Minibinder variants against a Sphingobacteriaceae helix-turn-helix regulator

The target is a helix-turn-helix transcriptional regulator from Sphingobacteriaceae, or possibly one domain of it.

Target sequence: MAKKSIPADKEDEELLRRFAARVKALRKAQGFPDYEDFANARGLNRSQYGRYERGVSDIRLTTLLKVIRGLGVTPAEFFSEGFDAPG

Starting binder sequence: NIEKKLKRYLYFYFPFLTRLIDNDDLDDEDEEEIRRRLRRARRALARAIRRAIARAGDDDDRRRAVRALRRRFRRAIDQIFALLFAYVRRRA

Predicted starting complex, target first:
Amino acid sequence: MAKKSIPADKEDEELLRRFAARVKALRKAQGFPDYEDFANARGLNRSQYGRYERGVSDIRLTTLLKVIRGLGVTPAEFFSEGFDAPG
Amino acid sequence: NIEKKLKRYLYFYFPFLTRLIDNDDLDDEDEEEIRRRLRRARRALARAIRRAIARAGDDDDRRRAVRALRRRFRRAIDQIFALLFAYVRRRA
Repeated sequence: MAKKSIPADKEDEELLRRFAARVKALRKAQGFPDYEDFANARGLNRSQYGRYERGVSDIRLTTLLKVIRGLGVTPAEFFSEGFDAPG
Repeated sequence: NIEKKLKRYLYFYFPFLTRLIDNDDLDDEDEEEIRRRLRRARRALARAIRRAIARAGDDDDRRRAVRALRRRFRRAIDQIFALLFAYVRRRA
């Protein structure tokens, strides 16, 4: 038995959307209401960074590490959203 | 809230990390090591969550279990990213 197609587009869109939401939340927590200003301040390509925050682009490992560093968090903190509060 | 946290870890963070590793240009040995560590971290987290749920009668015990879970998860993720960072440095 086989699926006619893998629903990768919907699952991938969900993963990218959640990634974008986490990145945007942490950018705002850094005090940057404008994503272009944040990208400039952290030496990130403005156009590509904007695509990450819109959830429409994959991210390479090397770029992810730069983004997490620029957001002022460790990888553990980036991936622990909601883990620190009981409710 | 605990169910939401579990869902986020099981359905976003581990799949996202798996996708990242699958799409990156890592050597087969490096990829296998990182995947092994991800599996261990996922299993350890699942066990710790079950223990925390079993203690759901005393707020102090629950808070202690959540803190221990947080430390275990952070340690595992930090170790995985230390490996990723070393691999990235070798390619630079």

All structures and outcomes described here are computed predictions, not measurements.

Variant 1. Mutating Arg19 to Leu in the binder's first helix gives a design that ranks lower than the start. The mutation trades a positive charge for a hydrocarbon side chain, but neither design docks reliably, so no contact explains the drop. The start remains the running best.

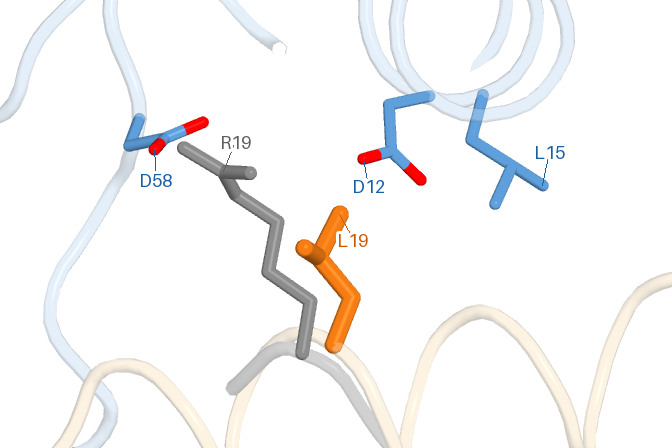
Arg19 to Leu with target Asp12, Leu15 and Asp58; close-ups show the old side chain in gray, the new one in orange and target residues in blue. The close-ups each come from a single predicted structure, whose polar contacts are dashed; only those that persist from model to model count as bonds in the text.

Variant 2. Lys5 to Arg, early in the first helix, ranks about level with the running best and is not kept. The charge is preserved, and the arginine only grazes target Gly82 and Ala85, which seems too little to matter.

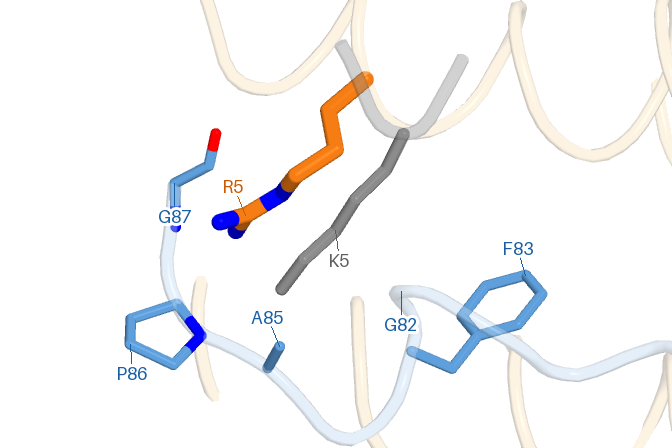
Lys5 to Arg, with target Gly82, Phe83 and Ala85.

Variant 3. Binder Lys5 to Phe leaves the ranking essentially unchanged. An aromatic ring replaces the flexible, charged side chain, yet the binder's placement stays uncertain. Lys5 is retained.

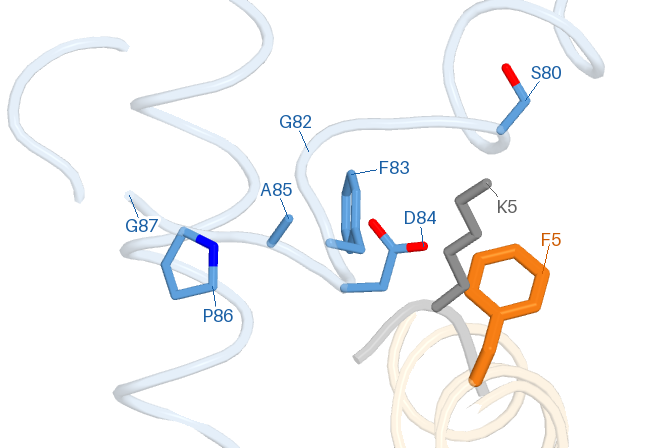
Lys5 to Phe, with target Gly82, Phe83, Asp84 and Ala85.

Variant 4. With Tyr9 to Gly in the first helix, the design ranks about the same. The side chain is removed entirely, and the glycine just brushes target Phe83 and Asp84. The mutation is not carried forward here.

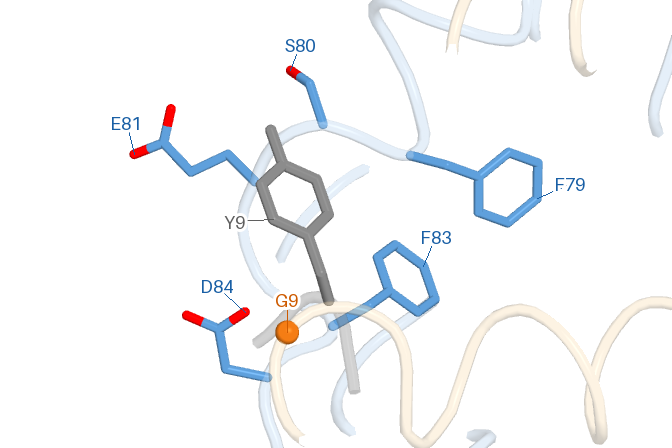
Tyr9 to Gly, with target Ser80, Phe83 and Asp84.

Variant 5. Ile77 to Phe, Phe81 to Met and Phe85 to Arg, all in the binder's third helix, together rank lower. They reshape a hydrophobic stripe and put a charge in it. With no dependable docking before or after, none can be singled out, and all are dropped.

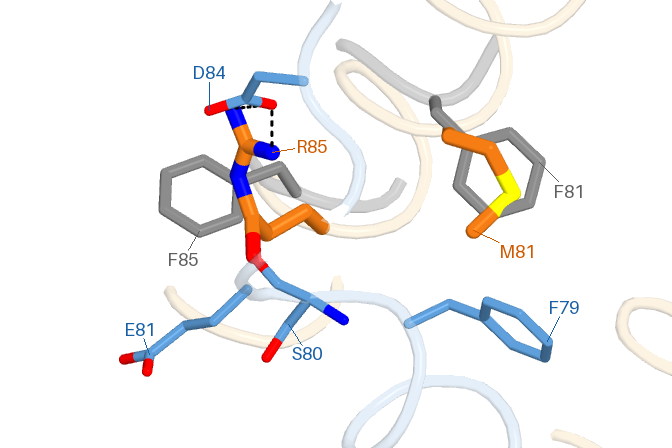
Phe81 to Met and Phe85 to Arg, with the old binder laid onto the new pose beside target Phe79, Ser80, Glu81 and Asp84.

Variant 6. Phe12 to Trp, in the first helix, makes no real difference to the rank. The larger ring does not settle the binder on the target, and Phe12 stays.

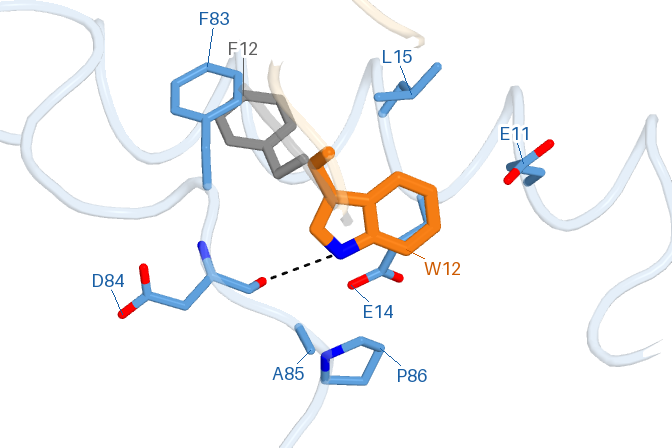
Phe12 to Trp, with target Glu11, Glu14, Leu15 and Phe83.

Variant 7. Leu84 to Glu ranks lower and is discarded. A carboxylate in the third helix's hydrophobic stripe could be costly to bury, although there are no trustworthy contacts to confirm this.

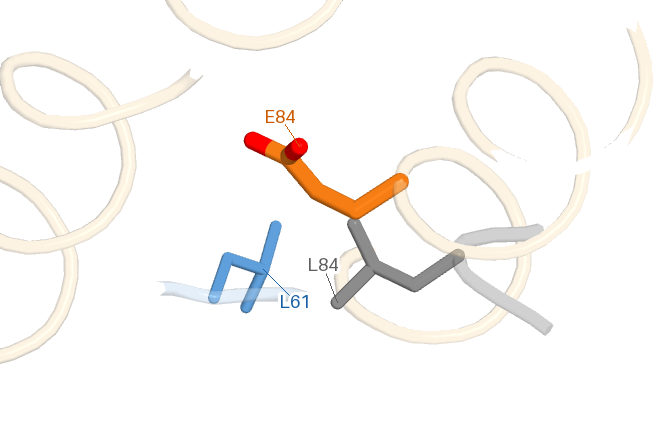
Leu84 to Glu, with target Leu61.

Variant 8. The third-helix mutation Arg74 to Lys ranks alongside the running best. It keeps the positive charge with fewer hydrogen-bond donors, and the docking remains unresolved. Arg74 stays.

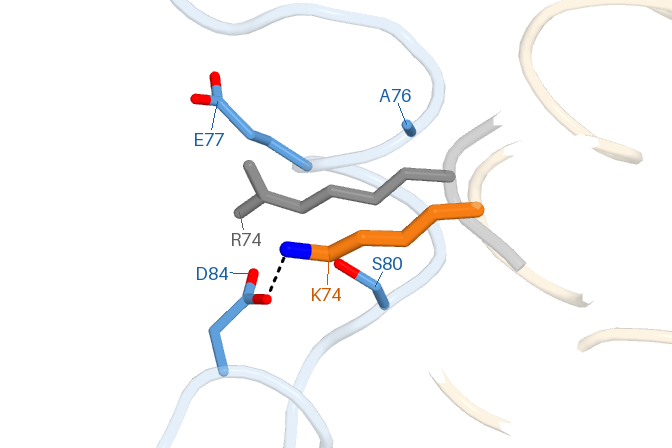
Arg74 to Lys, with target Ala76, Glu77, Ser80 and Asp84.

Variant 9. Asp24 to Ile, in the loop after the binder's first helix, ranks lower and is dropped. Isoleucine cannot make side-chain hydrogen bonds, which may matter here, but neither model places the binder well enough to tell.

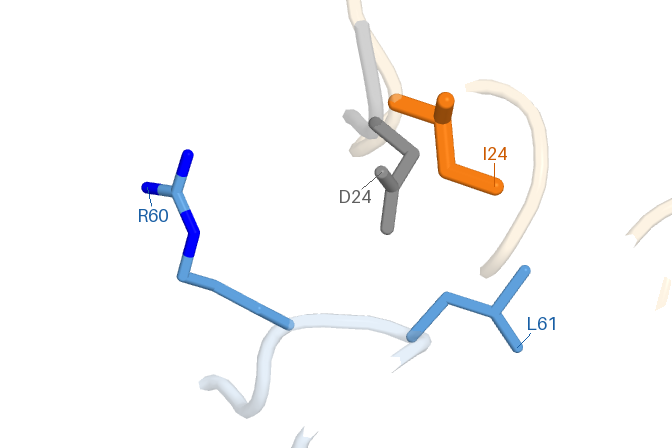
Asp24 to Ile, with target Arg60 and Leu61.

Variant 10. Combining Leu20 to Trp in the first helix, Asp24 to Glu in the loop and Phe81 to His in the third helix gives a lower rank. Two side chains grow and one ring becomes more polar. The placement is still uncertain, so the cause is unclear, and none is kept.

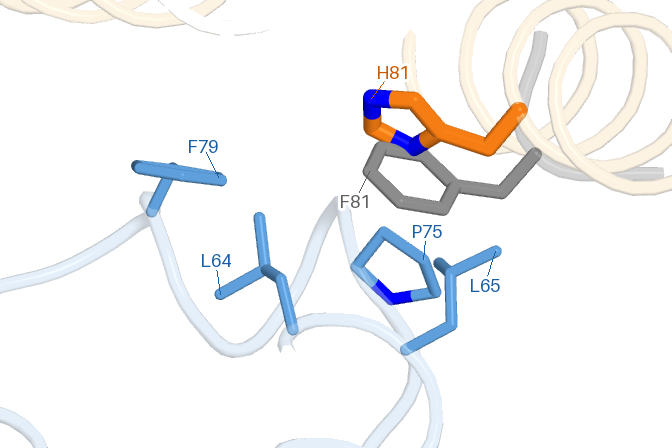
Phe81 to His, with target Leu64, Leu65, Pro75 and Phe79.

Variant 11. Leu20 to Ile in the first helix, with Ile77 to Trp and Phe81 to Lys in the third, ranks lower. A conservative swap comes with added bulk and a new charge, and no reliable interface separates their effects. All are discarded.

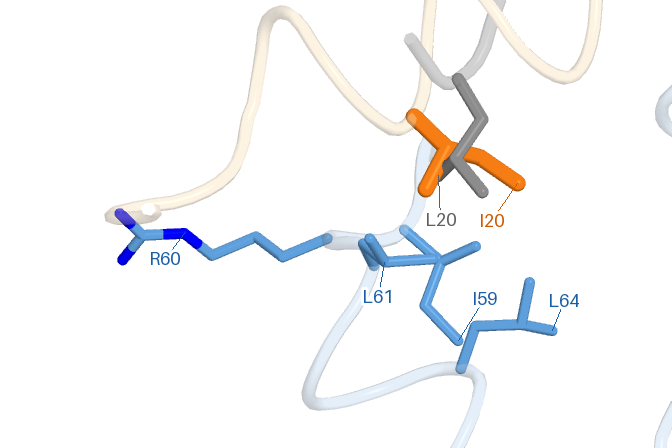
Leu20 to Ile, with target Ile59, Arg60, Leu61 and Leu64.

Variant 12. Tyr13 to Trp in the first helix, plus Ile77 to Asp and Asp78 to Asn in the third, ranks below the running best. The set enlarges a ring and moves a negative charge onto a formerly hydrophobic position. Unsettled docking leaves the result unexplained, and the set is dropped.

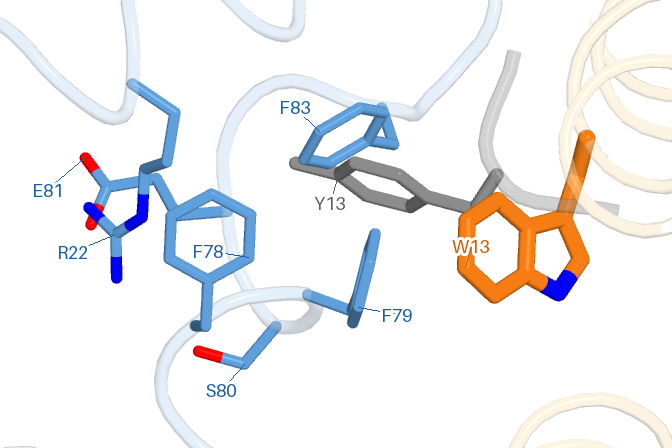
Tyr13 to Trp, with target Arg22, Phe78, Phe79 and Phe83.

Variant 13. The rank hardly moves with Phe73 to Gln in the third helix. Neither the ring nor the polar amide has a dependable target contact at this stage, and Phe73 is retained.

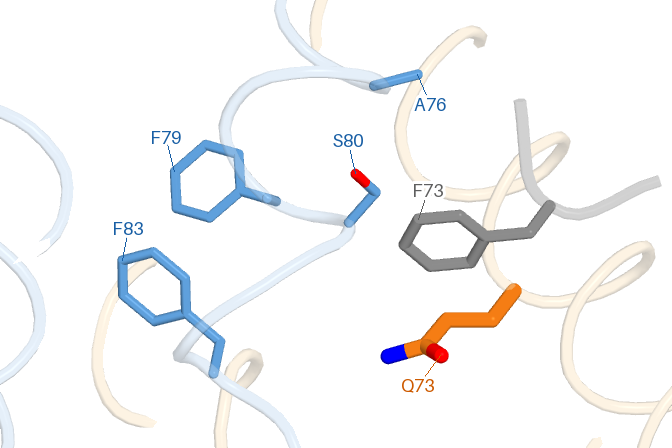
Phe73 to Gln, with target Ala76, Phe79, Ser80 and Phe83.

Variant 14. Binder Arg19 to His ranks about the same. Histidine is shorter and mostly uncharged but remains polar, perhaps why it is tolerated better than leucine. Uncertain docking leaves that a guess, and the start is still the running best.

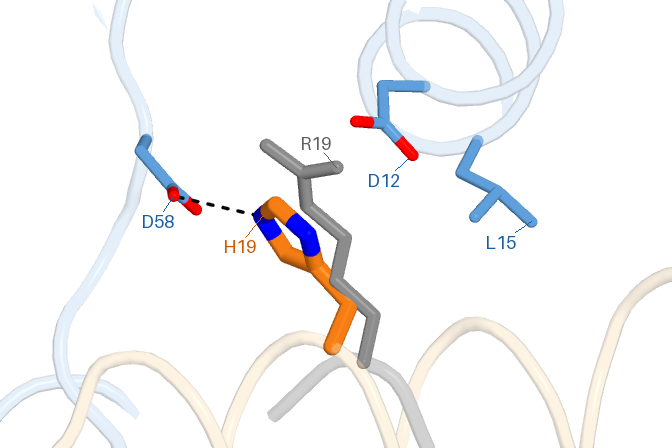
Arg19 to His, with target Asp12, Leu15 and Asp58.

Variant 15. Leu20 to Val, in the first helix, ranks higher and becomes the running best. The binder now takes a defined position, with Val20 resting against Leu61 and Leu64 of a target helix. A compact hydrophobic side chain plausibly lets the surfaces fit more closely. Trp and Ile here came only with other mutations, so they do not establish a size limit.

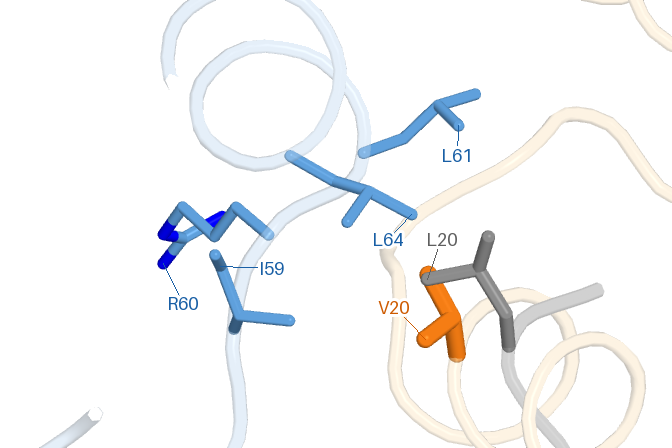
Leu20 to Val, with target Ile59, Arg60, Leu61 and Leu64.

Variant 16. Tyr9 to Gly, now on the Val20 background, ranks higher and is carried forward. Tyr9 lies against target Ser80 and Phe83 and hydrogen-bonds to the backbone of Ser80, Glu81 and Phe83, whereas Gly9 only skims Phe83. Binder Val66 also loses contact with Phe83. These losses do not explain the gain, though removing the ring might ease crowding. The same mutation is neutral in variant 4, so its value appears to depend on the background.

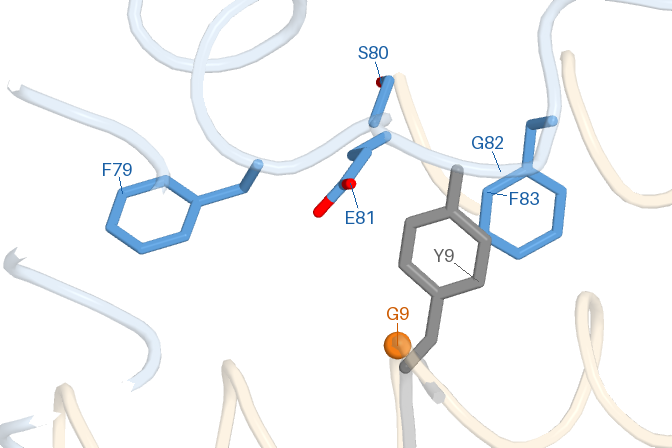
Tyr9 to Gly, with target Ser80, Glu81 and Phe83.

Variant 17. Tyr13 to Thr, one helical turn further along, ranks higher and gives a new running best. Both side chains sit against target Phe79, so the contacts offer no clear reason. Threonine's methyl group may supply enough nonpolar surface with less bulk.

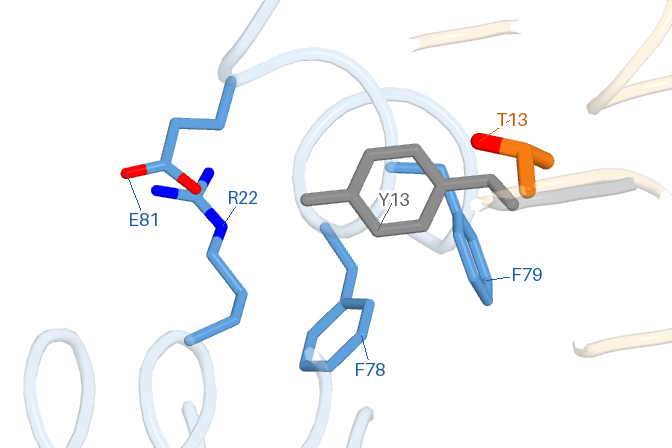
Tyr13 to Thr, with target Arg22, Phe78, Phe79 and Glu81.

Variant 18. Arg19 to Asn in the first helix, with Phe73 to Leu and Phe81 to Leu in the third, ranks far lower. Arg19 forms salt bridges with target Asp12 and Asp58, which the short, neutral asparagine scarcely reaches. Binder position 73 keeps target Phe83 but loses Phe79, while position 81 keeps Pro75 but loses Leu65, Ile68 and Phe79.

Elsewhere, binder Ile77 parts from target Pro75, and Val88 from Thr62 and Leu65. Binder Thr13 gains a hydrogen bond to the backbone of target Phe79, Phe16 meets Leu15, and Asn23 meets Asp58. The lost charge pairing and thinner hydrophobic packing probably outweigh these gains, but the blame cannot be divided among the mutations. None is kept.

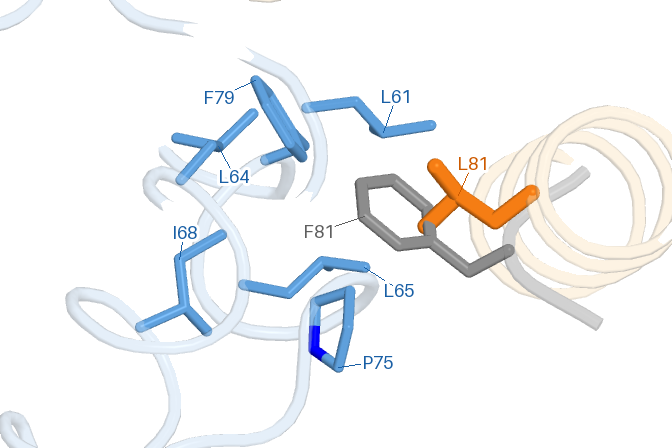
Phe81 to Leu, with target Leu65, Ile68, Pro75 and Phe79.

Variant 19. Tyr11 to Asp in the first helix, Asp24 to Thr in the loop and Tyr87 to Ala in the third helix together rank higher and are kept. Thr24 preserves the aspartate's hydrogen bond to the backbone of target Leu61 and adds packing against that residue, which suits a side chain with both hydroxyl and methyl groups. Tyr11 only brushes target Leu15 and Arg18, and Asp11 only Leu15. Position 87 has no lasting contact either way.

Binder Asn23 gains contact with target Asp58, and Leu69 with Phe83, while Phe81 loses Ile68 and Val88 loses Leu65. Thr24 offers the most visible explanation, but no variant isolates it.

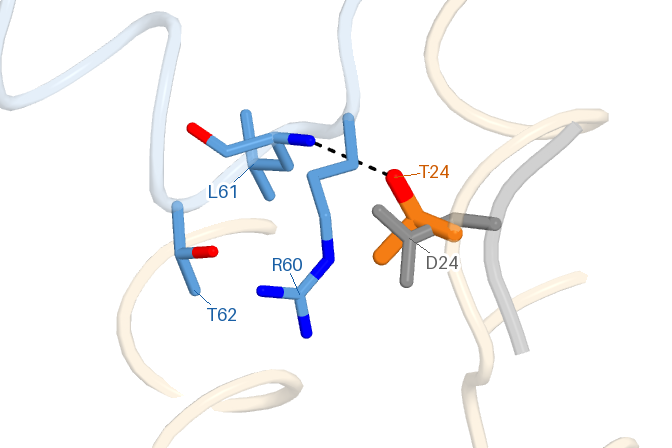
Asp24 to Thr, with target Arg60, Leu61 and Thr62.

Variant 19 is the best design overall. It ranks far higher than the start and has a confidently predicted interface, carrying Tyr9 to Gly, Tyr11 to Asp, Tyr13 to Thr, Leu20 to Val, Asp24 to Thr and Tyr87 to Ala.

Final binder sequence: NIEKKLKRGLDFTFPFLTRVIDNTDLDDEDEEEIRRRLRRARRALARAIRRAIARAGDDDDRRRAVRALRRRFRRAIDQIFALLFAAVRRRA

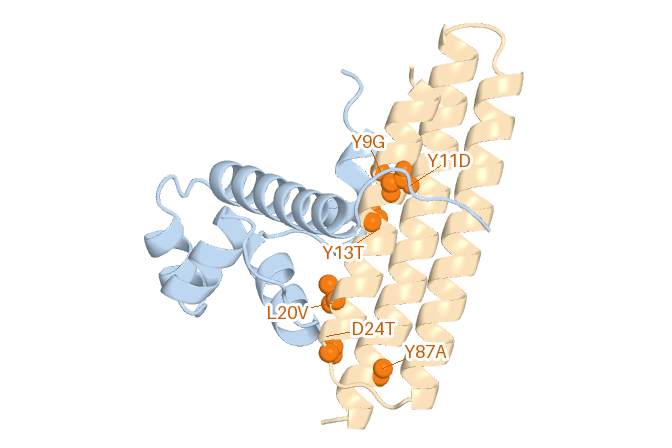
The final complex, with the target in pale blue, the binder in pale orange and the side chains that differ from the start as orange spheres.

The predictions favor a binder that covers this target's hydrophobic surface with two helices. Target Phe79 is central, met by binder Phe12, Thr13, Phe16, Leu17, Phe73 and Phe81. Binder Phe12 and Phe16 also cover target Phe19, while Leu6, Leu69 and Phe73 cover Phe83. Around target Leu61, Leu64 and Leu65, the models favor a compact valine at binder position 20, supported by Phe16, Phe81, Leu84, Phe85 and Val88. Binder Ile77 adds nonpolar contact with target Pro75 and Ala76.

Polar partners complete the modelled interface. Binder Arg19 pairs with target Asp12 and Asp58, Arg70 pairs with Asp84, and Arg74 hydrogen-bonds to Ser80. Position 24 appears to suit a small side chain that can hydrogen-bond to the backbone of target Leu61.

The predictions also favor glycine at binder position 9 and threonine at 13 over tyrosine, so more bulk need not help. They argue against leucine at 19, isoleucine at 24 and glutamate at 84. Phe81 is best left in place, since every variant replacing it ranks lower, though always alongside other mutations.